Mutating an antibody Fv against a Listeria p60 domain

The target, the NlpC/P60 domain of the probable endopeptidase p60 from Listeria grayi: SASFSALYAEAKKHLGKPYTWGARGPSTFDCSGFTSYVFNQVGLSLSGNSATQYANSTKISESQAQPGDLVFFNYGSGIAHVGIYIGGGQMIDAQDNGVSIDNIHGNGWGQYLVGFGRV

The starting antibody Fv: VH: QVQLVQSGAEVKKPGASVKVSCKASGYIFEIYGINWMRQAPGQGLEWMGWINLLLDKSTYADKFQGRVTFTLDTSISTAYMELSRLRSDDTAVYYCARLEEFESEPSPDGAIWGQGTLVTVSS VL: DVVMTQSPLSLPVTLGQPASISCRSSQSLVHFGGNNYLHWYLQKPGQSPQLLIYLVSNRYSGVPDRFSGSGSGTDFTLKISRVEAEDVGVYYCMQQLPGRLTFGQGTKLEIK

Modelled complex:
Amino acid sequence: SASFSALYAEAKKHLGKPYTWGARGPSTFDCSGFTSYVFNQVGLSLSGNSATQYANSTKISESQAQPGDLVFFNYGSGIAHVGIYIGGGQMIDAQDNGVSIDNIHGNGWGQYLVGFGRV
Amino acid sequence: QVQLVQSGAEVKKPGASVKVSCKASGYIFEIYGINWMRQAPGQGLEWMGWINLLLDKSTYADKFQGRVTFTLDTSISTAYMELSRLRSDDTAVYYCARLEEFESEPSPDGAIWGQGTLVTVSS
Amino acid sequence: DVVMTQSPLSLPVTLGQPASISCRSSQSLVHFGGNNYLHWYLQKPGQSPQLLIYLVSNRYSGVPDRFSGSGSGTDFTLKISRVEAEDVGVYYCMQQLPGRLTFGQGTKLEIK
Repeated sequence: SASFSALYAEAKKHLGKPYTWGARGPSTFDCSGFTSYVFNQVGLSLSGNSATQYANSTKISESQAQPGDLVFFNYGSGIAHVGIYIGGGQMIDAQDNGVSIDNIHGNGWGQYLVGFGRV
Repeated sequence: QVQLVQSGAEVKKPGASVKVSCKASGYIFEIYGINWMRQAPGQGLEWMGWINLLLDKSTYADKFQGRVTFTLDTSISTAYMELSRLRSDDTAVYYCARLEEFESEPSPDGAIWGQGTLVTVSS
Repeated sequence: DVVMTQSPLSLPVTLGQPASISCRSSQSLVHFGGNNYLHWYLQKPGQSPQLLIYLVSNRYSGVPDRFSGSGSGTDFTLKISRVEAEDVGVYYCMQQLPGRLTFGQGTKLEIK
């Protein structure tokens, strides 16, 4: 199976790439497009939007989360954002400013954090 | 087969409370929020708020803060809306809905609305 | 609270003619990557609302191409290029920024 090292190396190739709604890579991404693309590039099957990725992953508590797990956010009506957890309360994700490293508990996201998923 | 089925019509007097139920079937109840809306006769839709199990949170529109309460019974996949201190202008059809957060690939099921519950408040 | 203001509130139209509905928000609806979280719904008589347009300009599955949406920031428009009898109902814009939703007042479209 792919290690976190390989997954993160692939994810980092895309830092700074623009966010585009509906985009699945490799030039631009939306949030679930980024996670899908990166996982698929290292031989792991991951497809669908963020809600599908949540539904199909093994649910992991925050205390048990490991780098390489997916991290999910729900804006009230359902799952709306997903990133790749990299440890230390951080994720790599596609968002307004492109693919970046963000604090999962920071302003704008922490109140919407709903869990972690293992692929 | 995805559906939200609401309780039947209610007639209430001013000052009373009403509790409307919304039973979900055909989907994973726990991962979506339930939104509540109402529509007075001849008027537009108003959002009342949502309840969300994963966030362990309810959010209420300012107009209804202090008068409305949302609860869930996950053992029977049912959401409830209780509106207190009813006035005649609370006469409306009340809806529950499972709405989606839009992403690159919307669900084939889309948004799901209950059939509506008429609440009539008259003296 | 984000306030959504629609105009007109009543829109009588002759069959085959264009129609245009305006929606204005009290604050920017931009979130993540410049997306504007503005949707359009149609409520036909006796039915629950149905989605027409999401994220300003994307037609939902099964929606005819005579419907189009445009706008950004605080100012948005729904257009129907040629109104058909099946288009009768009340049109709502709705904002869906994280955490809260707001509907416009609705625009009742009628055939003259």

Numbering is sequential along each chain. The site consisted mostly of target loops, which presented aromatic Trp21 and Tyr75, small Gly76 and Ser77, and acidic Asp30 and Asp96, with helical Ala51, Tyr54 and Ala55 alongside. All structures and binding effects here were computed, and none is an experimental finding. Each variant was made from the parent sequence, the best design up to that point.

1. Heavy-chain leucine 99 to valine, with light-chain glycine 33 to serine, left predicted binding about level. Val99 settled against target Ser77, while Ser33 only grazed target Tyr75 and Asp96. The pose shifted and two heavy-chain hydrogen bonds to Ser77 disappeared, perhaps cancelling the added packing.

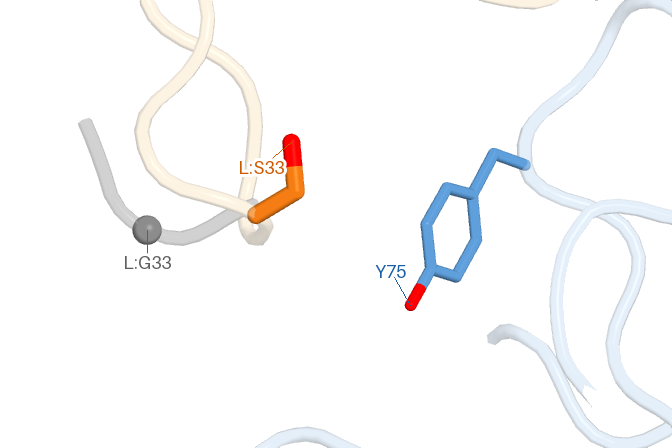
Light-chain glycine 33 to serine near target Tyr75, with the old residue gray, the new orange and the target blue. Here and below, any dashes link polar atoms that lie close in one sampled model; only those that persist from model to model count as bonds in the text.

2. Heavy-chain glutamate 103 to histidine was slightly superior by the score. In this CDR-H3 position, glutamate had touched target Ala80 and sat near the negative Asp30. Histidine instead lay against target Tyr75 and hydrogen-bonded through its backbone to Tyr19. Relief of charge repulsion plausibly helped, and the variant became the parent sequence.

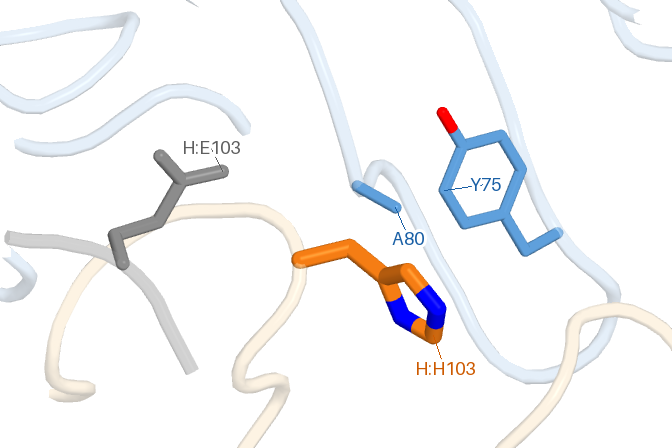
Heavy-chain glutamate 103 to histidine, with target Tyr75 and Ala80.

3. Heavy-chain phenylalanine 102 to proline, with light-chain leucine 29 to valine, gave a far poorer predicted binder that could not be placed reliably. Phe102 had rested on target Trp21, whereas Leu29 had no consistent contact. Proline removes an aromatic ring and restricts the backbone, so it may have distorted CDR-H3, although neither mutation was tested alone.

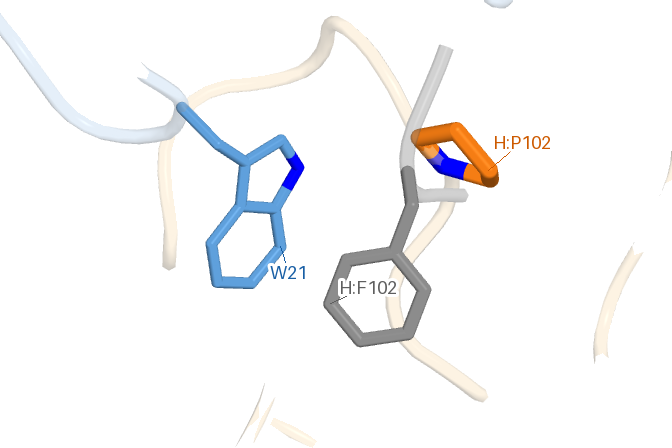
Heavy-chain phenylalanine 102 to proline, with target Trp21.

4. Heavy-chain asparagine 52 to serine and phenylalanine 102 to isoleucine made little difference by the score. Ser52 lost hydrogen bonds to target Asn74 and Gly76, and Ile102 hardly reached Trp21. Gains elsewhere, including a bond from heavy-chain Asn35 to target Ser77, may have compensated. Neither mutation was kept.

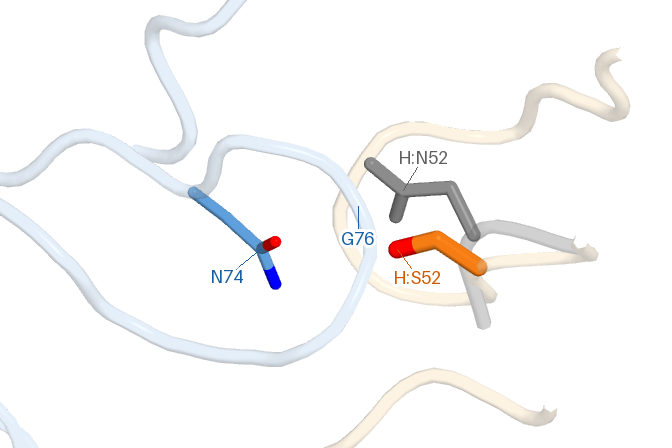
Heavy-chain asparagine 52 to serine, with target Asn74 and Gly76.

5. Light-chain glycine 33 to asparagine weakened predicted binding. This CDR-L1 glycine had only brushed target Asn97; asparagine hydrogen-bonded to Asp96 and, through its backbone, to Asn97. Some heavy-chain packing on target Ser77 was lost, but the contacts did not clearly explain the result. Polar groups must shed water to pair up, so extra hydrogen bonds need not pay.

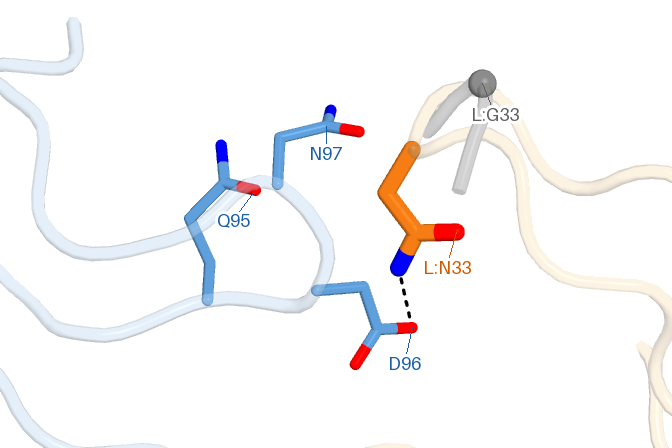
Light-chain glycine 33 to asparagine, with target Gln95, Asp96 and Asn97.

6. Heavy-chain asparagine 52 to serine and glutamate 105 to proline were together inferior by the score. Ser52 kept only the bond to target Asn74. Glu105, despite lying near target Asp30, had hydrogen-bonded to Ser32 and Ser50, where proline offered packing alone. Since serine had been tolerated in variant 4, losing the glutamate's bonds seemed the likelier cause.

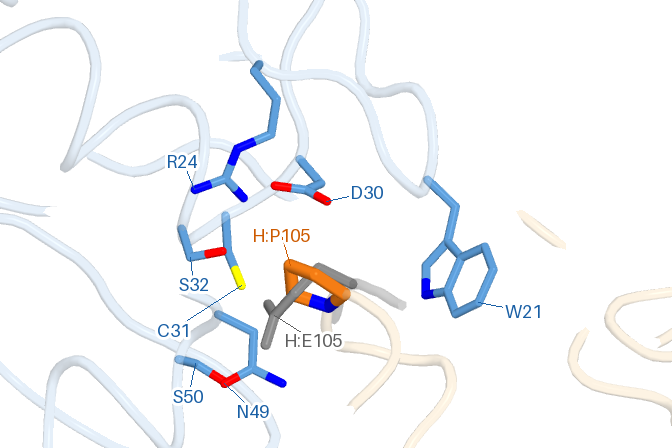
Heavy-chain glutamate 105 to proline, with target Asp30, Ser32, Asn49 and Ser50.

7. With heavy-chain serine 104 to isoleucine, heavy-chain proline 108 to glutamine and light-chain glycine 99 to phenylalanine, predicted binding was far weaker. No trustworthy pose emerged. Ser104 had hydrogen-bonded to target Tyr19, Ser50 and Ala80, and Gly99 to the Tyr75 backbone, while Pro108 made little contact. Enlarging two small residues may have crowded the interface.

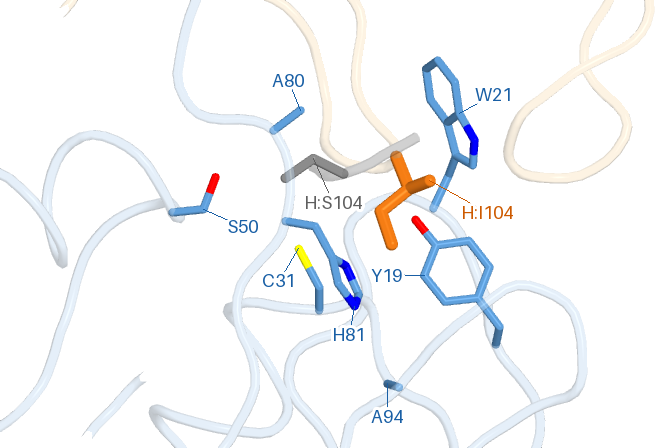
Heavy-chain serine 104 to isoleucine, with target Tyr19, Ser50 and Ala80.

8. Heavy-chain proline 106 to serine, with light-chain tyrosine 37 to lysine, roughly tied the parent sequence and was not adopted. Ser106 retained contact with target Trp21 but not Gly22. Lys37 gave up tyrosine's hydrogen bond to target Asp96 and formed no salt bridge despite its positive charge. New heavy-chain contacts possibly offset these losses.

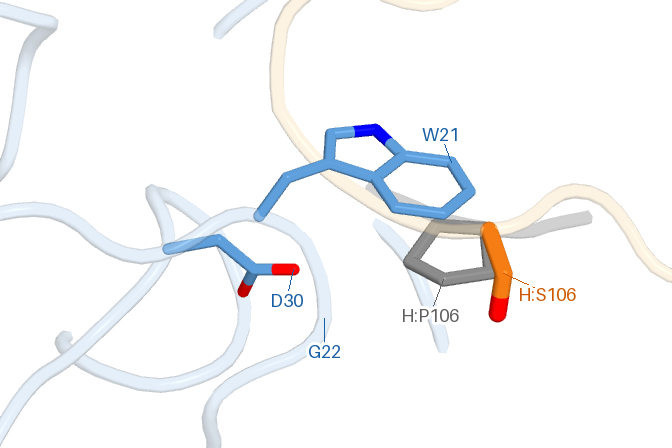
Heavy-chain proline 106 to serine, with target Trp21, Gly22 and Asp30.

9. Heavy-chain isoleucine 31 to tyrosine and histidine 103 to isoleucine produced a poorer predicted binder. In CDR-H1, Tyr31 exchanged target Ala51 for Tyr54 and added a backbone bond to Ile79. Ile103 still met target Tyr75 but lost the backbone bond to Tyr19. Either mutation could have been responsible.

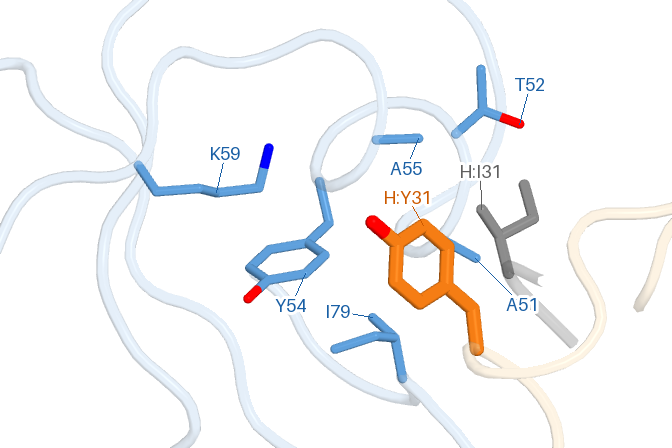
Heavy-chain isoleucine 31 to tyrosine, with target Ala51, Tyr54, Ala55 and Ile79.

10. Heavy-chain glutamate 101 to aspartate, light-chain histidine 31 to phenylalanine and light-chain proline 98 to methionine strengthened predicted binding. Asp101 preserved a backbone bond to target Trp21. Where His31 had skimmed target Asp96, Phe31 leaned on Tyr75, while Met98 released Tyr75 and stayed on Tyr112. The new aromatic pairing was a plausible contributor, though not isolated. All three mutations entered the parent sequence.

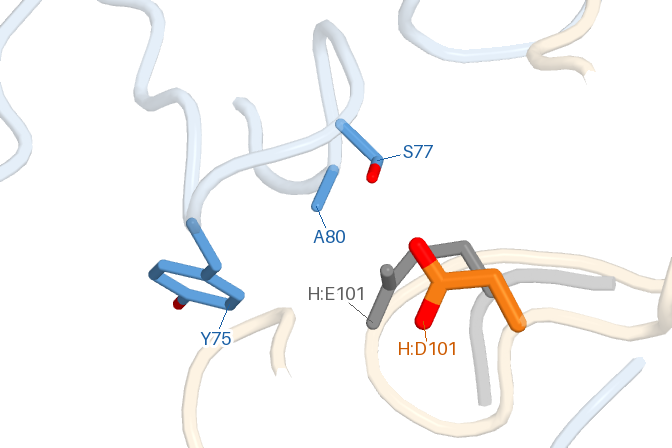
Heavy-chain glutamate 101 to aspartate, with target Tyr75, Ser77 and Ala80.

11. Heavy-chain isoleucine 31 to phenylalanine, heavy-chain serine 104 to tryptophan and light-chain glycine 99 to leucine proved inferior by the score. Phe31 spread beyond target Ala51 to Tyr54, Ala55 and Ile79, and Trp104 reached past Ala80 to Tyr75, His81, Gln95 and Trp109. Leu99 replaced a backbone bond to target Tyr75 with packing. As in variant 7, small residues may have fitted better.

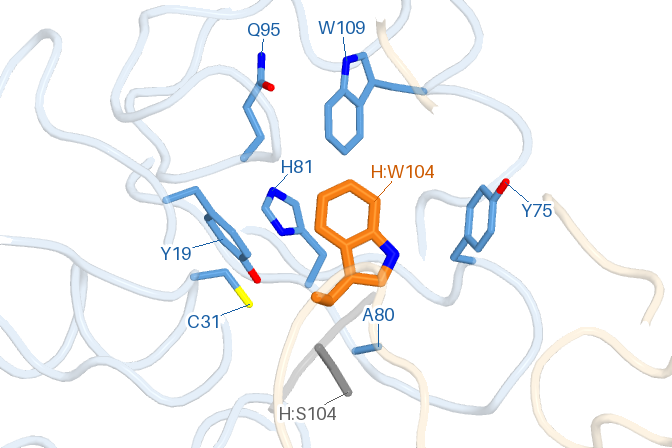
Heavy-chain serine 104 to tryptophan, with target Tyr75, Ala80, His81, Gln95 and Trp109.

12. Heavy-chain glutamate 100 to isoleucine, with light-chain tyrosine 60 to isoleucine, made a far poorer predicted binder. Glu100 had lain against target Trp21, which Ile100 scarcely touched. Neither residue at light-chain position 60 held a steady contact. Reduced Trp21 packing may have mattered, but the contacts left the size of the drop unexplained.

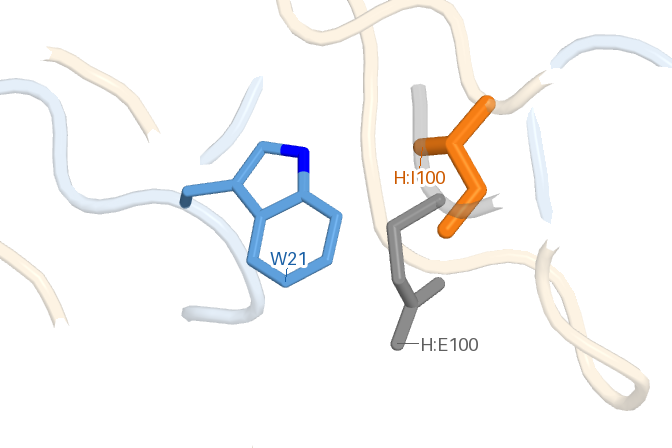
Heavy-chain glutamate 100 to isoleucine, with target Trp21.

13. After heavy-chain histidine 103 to glutamate and light-chain tyrosine 37 to arginine, predicted binding was weaker. Glu103 still touched target Tyr75, but Arg37 lost the bond to Asp96, and heavy-chain Glu100 and Asp101 lost their contacts with target Trp21. This agreed with the preference for histidine in variant 2, though arginine may have shared the cost.

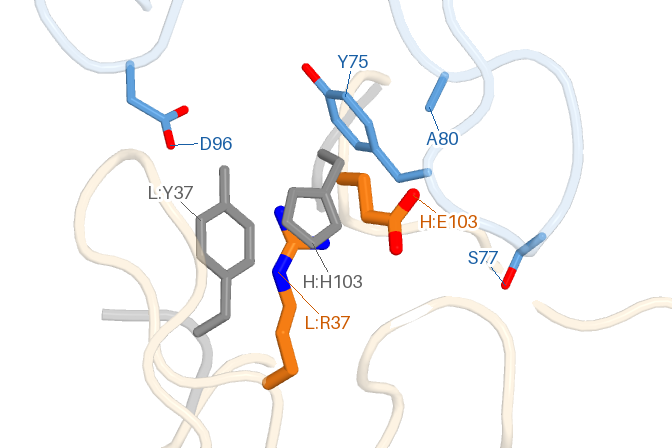
Heavy-chain histidine 103 to glutamate and light-chain tyrosine 37 to arginine, with target Tyr75 and Asp96.

14. Heavy-chain asparagine 52 to tyrosine, heavy-chain phenylalanine 102 to leucine and light-chain phenylalanine 32 to tryptophan were inferior by the score. Tyr52 engaged target Gly78 and Ile79 where asparagine had made little contact, and Leu102 remained on Trp21. Trp32 added target Tyr112 and traded a bond to Asn97 for one to Gly108. Heavy-chain Glu100 again left target Trp21, a possible cost.

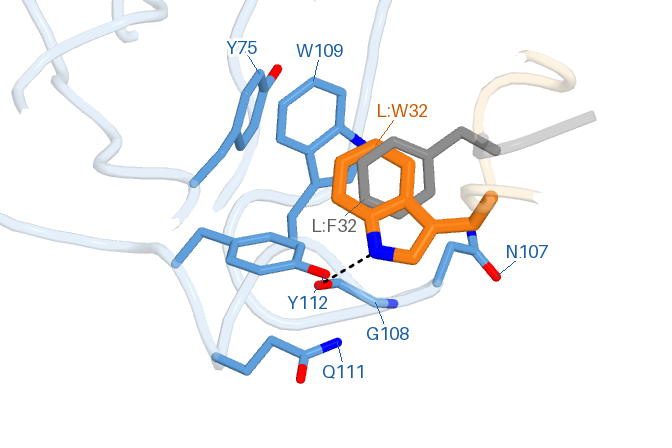
Light-chain phenylalanine 32 to tryptophan, with target Gly108, Trp109 and Tyr112.

15. Heavy-chain tryptophan 50 to tyrosine, with light-chain glycine 33 to leucine, yielded a better predicted binder. In CDR-H2, Tyr50 kept target Ser77 and let go of Gly76. Leu33 covered target Gln95, Asp96 and Trp109, which glycine had not, and its backbone bonded to Asn97. Asparagine had made that bond too, suggesting that nonpolar packing suited this spot, although Tyr50 may also have helped. Both mutations were kept.

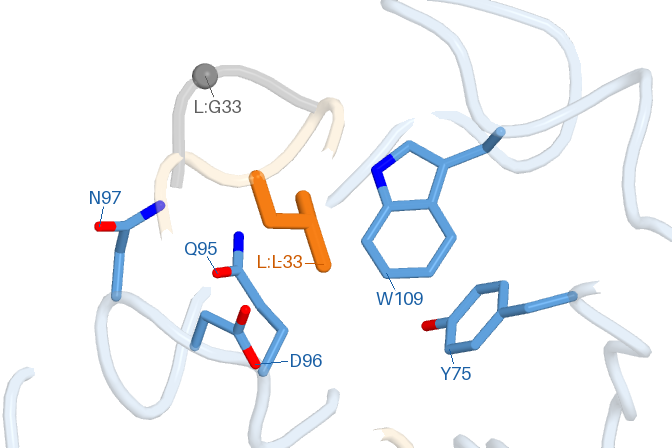
Light-chain glycine 33 to leucine, with target Gln95, Asp96, Asn97 and Trp109.

The best design overall was variant 15: VH: QVQLVQSGAEVKKPGASVKVSCKASGYIFEIYGINWMRQAPGQGLEWMGYINLLLDKSTYADKFQGRVTFTLDTSISTAYMELSRLRSDDTAVYYCARLEDFHSEPSPDGAIWGQGTLVTVSS VL: DVVMTQSPLSLPVTLGQPASISCRSSQSLVFFLGNNYLHWYLQKPGQSPQLLIYLVSNRYSGVPDRFSGSGSGTDFTLKISRVEAEDVGVYYCMQQLMGRLTFGQGTKLEIK

It carried heavy-chain Tyr50, Asp101 and His103 and light-chain Phe31, Leu33 and Met98. Its predicted binding was far stronger than at the start, and its interface was modelled with moderate confidence.

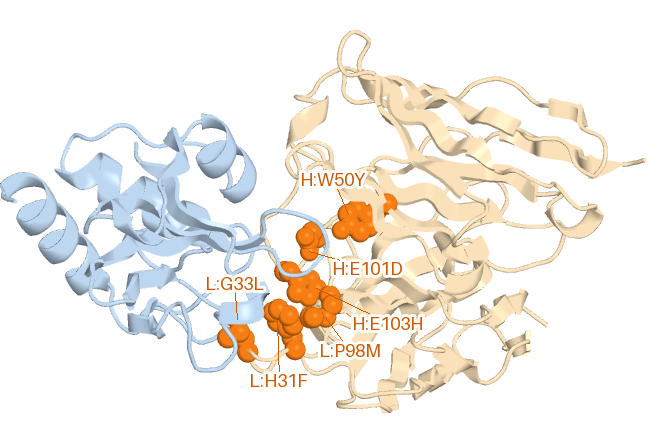
The final complex, with the target pale blue, the binder pale orange and the mutated side chains as orange spheres.

The predictions favored a CDR-H3 that held target Trp21 through heavy-chain Glu100, Asp101, Phe102 and Pro106. In that loop they preferred histidine to glutamate at 103, and appeared to want a small residue at 104 and a hydrogen-bonding one at 105, facing target Ser32 and Ser50. At light-chain positions 31, 32, 33 and 98, they favored aromatic or other nonpolar side chains around target Tyr75, Trp109 and Tyr112, with light-chain Tyr37 bonding to target Asp96 where neither positive replacement did.

They disfavored asparagine at light-chain 33. On the less certain evidence of combined mutations, they also argued against proline at heavy-chain 102 or 105, isoleucine at heavy-chain 100, aromatics at heavy-chain 31, and bulk at heavy-chain 104 or light-chain 99, even where it added contacts.